# Editing a nanobody against a thermonuclease family protein

The starting design is a 114-residue nanobody modelled against a thermonuclease family protein from Methylobacteriaceae, or possibly one domain of it. Its CDR1 and CDR3 loops rest on a largely helical surface. All structures and binding changes here are computed predictions rather than experimental observations.

Target sequence: GETVPATAVPPPAPPAPIPSNAGPEVRGVPEVVDTGTLTIRGRTVRLLGVVGEGGALARQLARYLRRREVVCSGDTEMRCRLDGDDLAALIVTAGGARATEDAPPDLVEAEDQARAERAGLWQRER

Starting design: QVQLVESGGGLVQAGGSLRLSCAASGSLFKYMEVGWYRQAPGKQRELVAAITSDGIRDYADSVKGRFTLSRDNAKNTVYLQMNSLKPEDTAVYYCNVKFFSEYWGQGTQVTVSS

Numbering is sequential along each chain, not by an antibody scheme. In CDR3, Phe99 lies against target Tyr64, Leu90 and Ala94, and Phe100 against Leu57, Gln60, Leu61, Ile91, Ala94 and Gly96. In CDR1, Leu28 touches target Thr93 and Ala94, Tyr31 meets Leu90, and Glu33 forms a salt bridge with Arg63.

Each variant is built from and compared with the working design, the best so far. Edited residues always belong to the nanobody.

## Lysine 30 to arginine and phenylalanine 99 to leucine

Predicted affinity is higher with these two edits. Lys30 has no steady partner, whereas Arg30 forms a salt bridge with target Asp85. Leu99 stays against target Tyr64 and Ala94 but gives up Leu90 and a backbone hydrogen bond to Tyr64. The charge pair may explain the gain, though neither edit is tested alone. Both enter the working design.

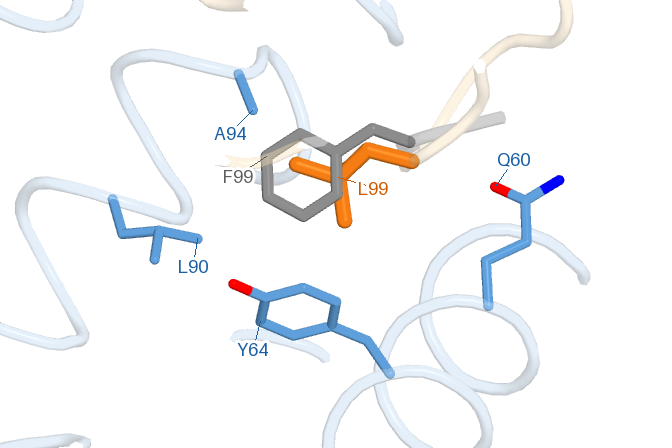
Phenylalanine 99 to leucine near target Tyr64, Leu90 and Ala94, with the old side chain gray, the new orange and target residues blue. The close-ups each come from a single predicted structure, whose polar contacts are dashed; the description keeps to bonds found in a majority of the models.

## Serine 27 to glutamine, phenylalanine 100 to tyrosine and serine 101 to glutamate

This combination is predicted to be severely damaging, leaving no reliable pose. In the working design, Ser27 hydrogen-bonds to target Gln113 and Glu117, and Ser101 to Gln123. Longer side chains may not fit there, or tyrosine's hydroxyl may be unwelcome in the mostly nonpolar patch around Phe100.

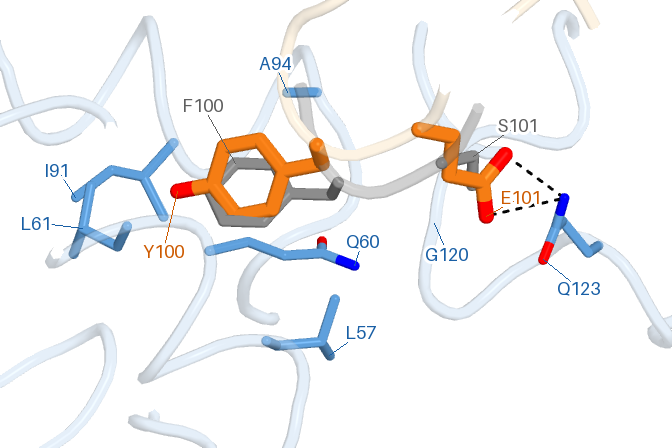
Phenylalanine 100 to tyrosine and serine 101 to glutamate near target Leu57, Leu61, Ile91 and Gln123.

## Tyrosine 31 to histidine, aspartate 58 to tyrosine and leucine 99 to glutamine

Together, these edits lower predicted affinity and are discarded. His31 gains hydrogen bonds to target Tyr64 and Asp85, while position 58 in CDR2 has no steady contact either way. Polar Gln99 loses leucine's packing against target Tyr64, a plausible but unisolated cost.

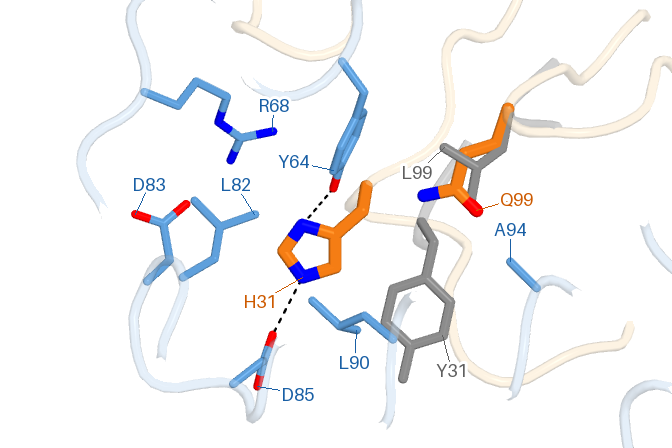
Tyrosine 31 to histidine and leucine 99 to glutamine near target Tyr64, Asp85, Leu90 and Ala94.

## Serine 53 to glutamine

This CDR2 edit is predicted to be tolerated, without benefit, and is not kept. Serine's hydrogen bonds to target Tyr64 and Arg68 give way to packing against Tyr64. Nanobody Tyr31 also gains a backbone hydrogen bond to that tyrosine, so gains and losses may cancel.

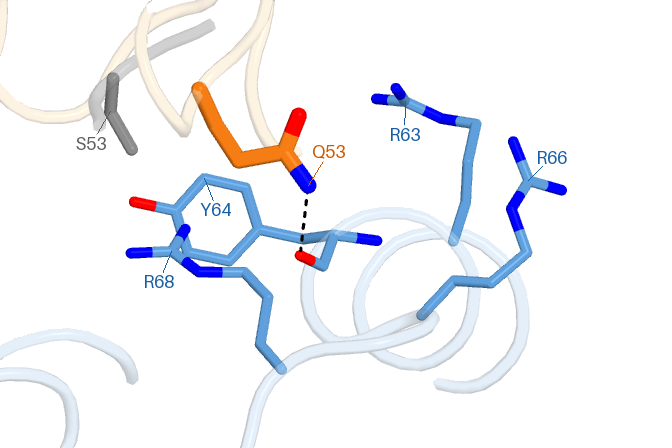
Serine 53 to glutamine near target Tyr64 and Arg68.

## Phenylalanine 100 to tyrosine and serine 101 to proline

Predicted affinity is far lower for this pair, and the model cannot place the nanobody confidently. Tyrosine again brings a hydroxyl toward target Leu57, Leu61 and Ile91. Proline constrains the backbone and lacks serine's hydroxyl for bonding with target Gln123. Either could be responsible.

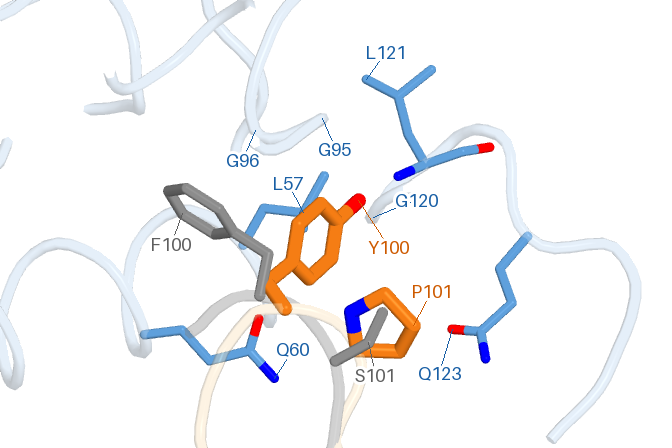
Phenylalanine 100 to tyrosine and serine 101 to proline, laid onto the earlier pose near target Leu57, Gln60 and Gln123.

## Isoleucine 56 to arginine

Predicted affinity is essentially unchanged by this CDR2 edit, so the working design stands. Ile56 has no steady contact, and arginine puts a positive charge near target Arg67. New contacts from nanobody Tyr31 and Ser53 to target Tyr64 may offset any repulsion.

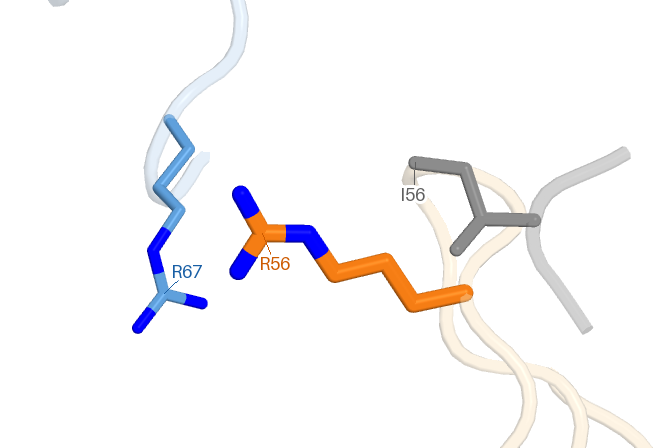
Isoleucine 56 to arginine near target Arg67.

## Glycine 26 to glutamate, serine 27 to leucine and leucine 99 to isoleucine

The model rates this variant highly damaging and finds no dependable pose. Gly26 grazes target Glu117, so a glutamate there could be repelled. Leucine cannot make the side-chain hydrogen bonds of Ser27, and isoleucine's branching could disturb packing against target Tyr64. These effects cannot be separated.

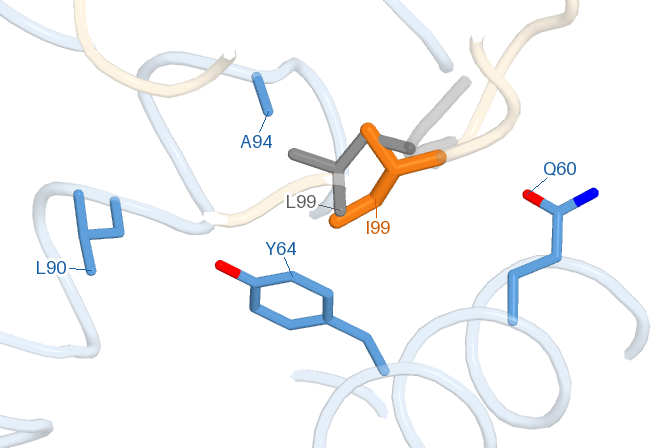
Leucine 99 to isoleucine near target Tyr64 and Ala94.

## Tyrosine 31 to isoleucine

Isoleucine is predicted to be tolerated, but offers no advantage and is set aside. It covers target Leu90 as tyrosine does and adds a backbone hydrogen bond to Tyr64. The leucine contact apparently needs no aromatic ring.

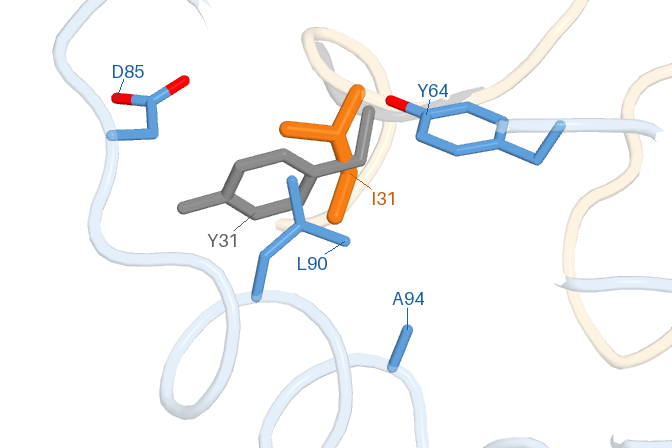
Tyrosine 31 to isoleucine near target Tyr64 and Leu90.

## Leucine 99 to tyrosine, phenylalanine 100 to glycine and serine 101 to asparagine

These CDR3 edits sharply lower predicted affinity, and no trustworthy pose emerges. Glycine removes the ring that covers target Leu57, Leu61 and Ile91. That is a likely cause, although both flanking residues also become larger.

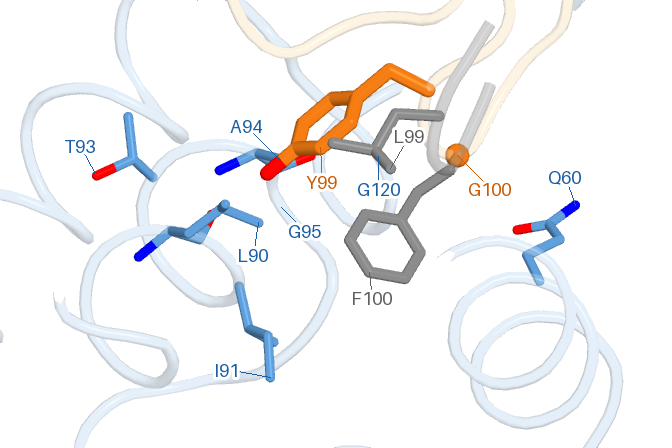
Phenylalanine 100 to glycine and leucine 99 to tyrosine, laid onto the earlier pose near target Leu90, Ile91 and Ala94.

## Tyrosine 31 to histidine

On its own, this edit is predicted to be advantageous and joins the working design. Histidine keeps the contact with target Leu90, adds packing against Tyr64 and Asp85, and hydrogen-bonds to Tyr64. A compact polar ring seems to suit this mixed surface. The earlier loss with His31 therefore probably comes from its companion edits at 58 or 99.

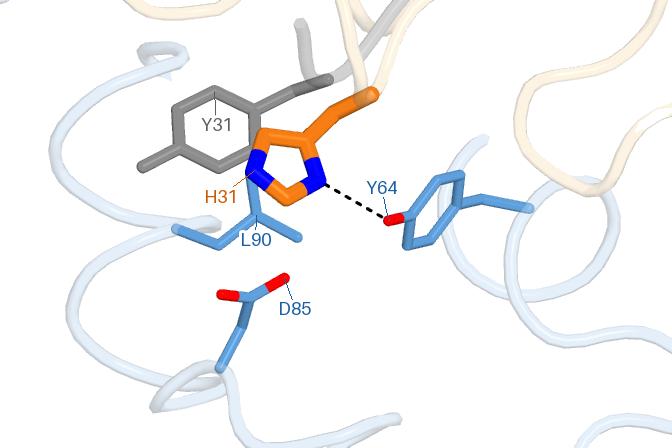
Tyrosine 31 to histidine near target Tyr64, Asp85 and Leu90.

## Serine 27 to glutamate and phenylalanine 100 to glutamine

A large drop in predicted affinity accompanies this pair, with no credible pose. Glutamate replaces the serine bonded to target Gln113 and brings negative charge toward Glu117. Glutamine offers a polar amide to the greasy patch that Phe100 covers. Both may contribute.

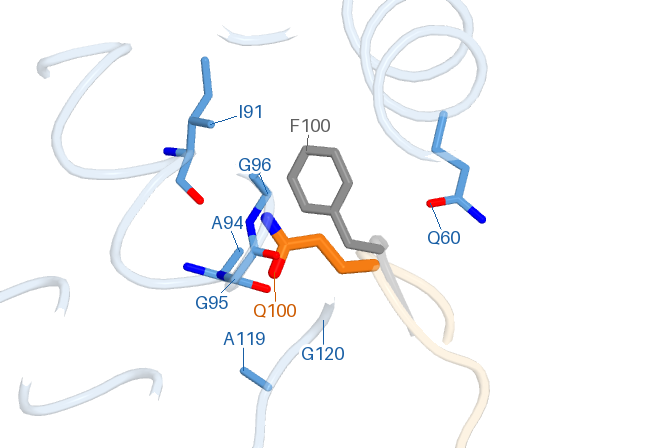
Phenylalanine 100 to glutamine, laid onto the earlier pose near target Gln60, Ile91 and Ala94.

## Tyrosine 103 to glutamine

This CDR3 edit leaves predicted affinity about level and is not adopted. Tyrosine only brushes target Arg118, Ala119, Gly120 and Gln123, and glutamine just skims Gln123. The position appears peripheral.

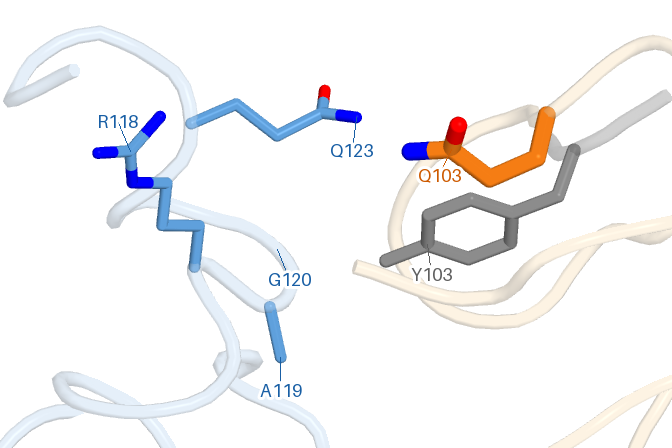
Tyrosine 103 to glutamine near target Arg118, Ala119, Gly120 and Gln123.

## Valine 34 to alanine, arginine 57 to threonine and lysine 98 to arginine

Predicted affinity is higher, and all three edits are carried forward. None of the original residues has a steady target contact, and Arg98 only brings a like charge near target Arg63. Nanobody Phe100 gains target Gly95 while Leu99 loses Ala94. The loops may settle differently, but the contacts do not explain the gain.

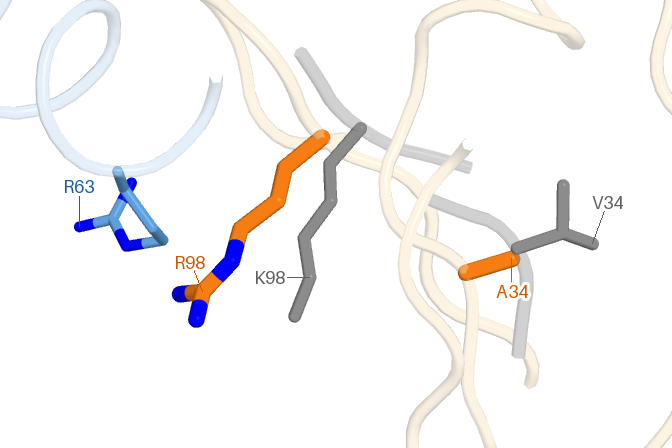
Lysine 98 to arginine and valine 34 to alanine, shown with target Arg63.

## Leucine 28 to tryptophan

This CDR1 edit is predicted to be damaging, so leucine stays. Tryptophan retains the packing on target Thr93 and Ala94 and adds hydrogen bonds to Glu117 and the Thr93 backbone. Elsewhere, nanobody Asp54 stops packing against target Arg68. The contacts give no clear reason for the loss, though the bulkier ring may strain the fit.

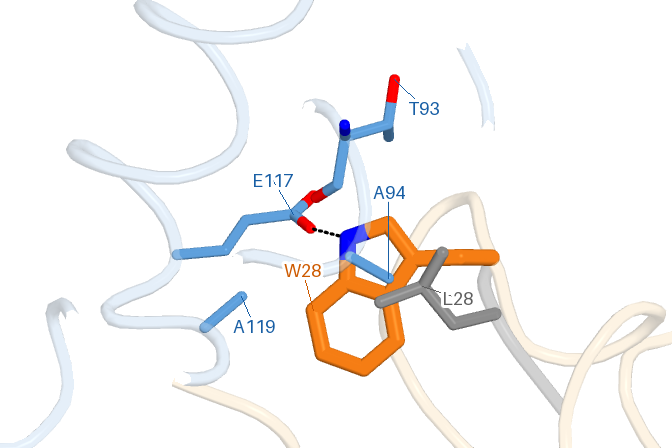
Leucine 28 to tryptophan near target Thr93, Ala94 and Glu117.

## Histidine 31 to valine and aspartate 54 to serine

With both edits, predicted affinity is lower, and neither is retained. Valine keeps target Leu90 but reaches Tyr64 only through a backbone hydrogen bond. In CDR2, Ser54 trades aspartate's salt bridge with target Arg68 for hydrogen bonds to Arg68 and Asp83. Losing the ring, the charge pair or both could account for the decline.

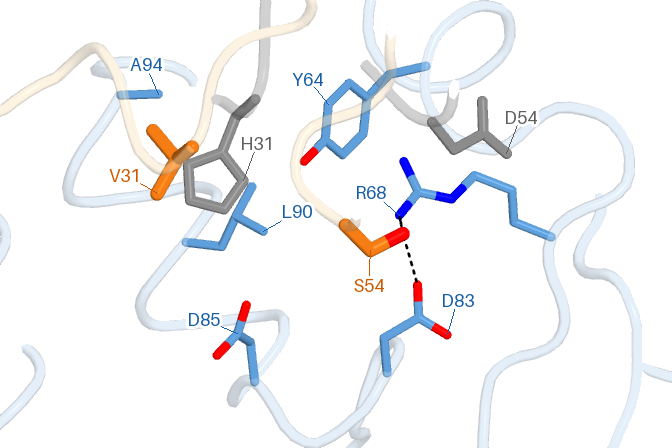
Histidine 31 to valine and aspartate 54 to serine near target Tyr64, Arg68, Asp83 and Leu90.

## Leucine 28 to aspartate and glutamate 33 to isoleucine

These CDR1 edits are predicted to be very damaging, and the pose becomes uncertain. Aspartate puts a charge where leucine rests on target Thr93 and Ala94, near acidic Glu117. Glu33 by now only grazes target Arg63, making position 28 the likelier, though unproven, cause.

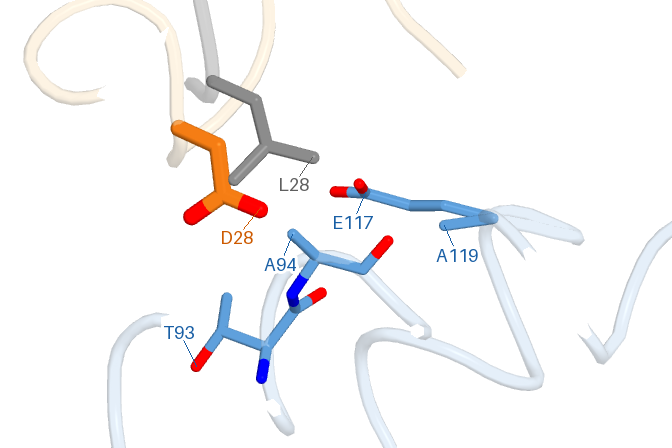
Leucine 28 to aspartate near target Thr93, Ala94 and Glu117.

## The final design

The best design overall carries Arg30, His31, Ala34, Thr57, Arg98 and Leu99. Its predicted affinity is far higher than that of the starting design, and its interface is modelled with moderate confidence.

Final sequence: QVQLVESGGGLVQAGGSLRLSCAASGSLFRHMEAGWYRQAPGKQRELVAAITSDGITDYADSVKGRFTLSRDNAKNTVYLQMNSLKPEDTAVYYCNVRLFSEYWGQGTQVTVSS

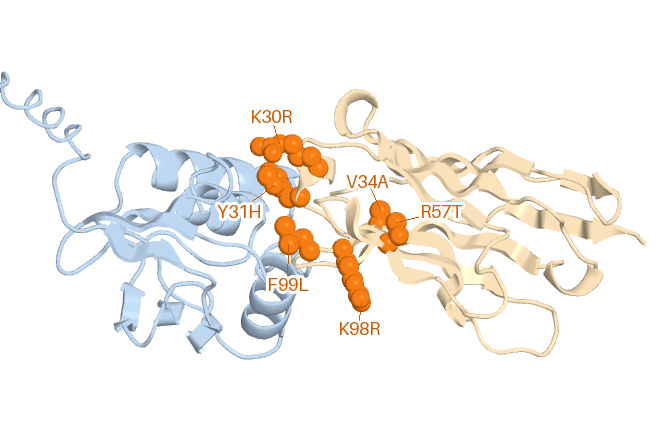
The final complex, with the target pale blue, the nanobody pale orange and side chains that differ from the start as orange spheres.

## What the predictions favor

The predictions favor a nonpolar ring, Phe100, on the target patch around Leu57, Leu61, Ile91 and Ala94, and small hydroxyl side chains, Ser27 and Ser101, facing target Gln113 and Gln123. Every variant replacing one of these loses its pose, although none is changed alone.

Medium-sized nonpolar side chains appear suitable at 28, against target Thr93 and Ala94, and at 99, against Tyr64. Histidine at 31, spanning target Tyr64 and Leu90, is the only edit predicted to help in isolation. At the rim, the favored design pairs opposite charges: Arg30 with target Asp85, and Asp54 with target Arg68.

The predictions argue against tryptophan at 28 and, less directly, against acidic residues at 26 to 28 near target Glu117 and polar replacements at 99 or 100. Positions 53, 56 and 103 accept the substitutions tried, with no predicted gain.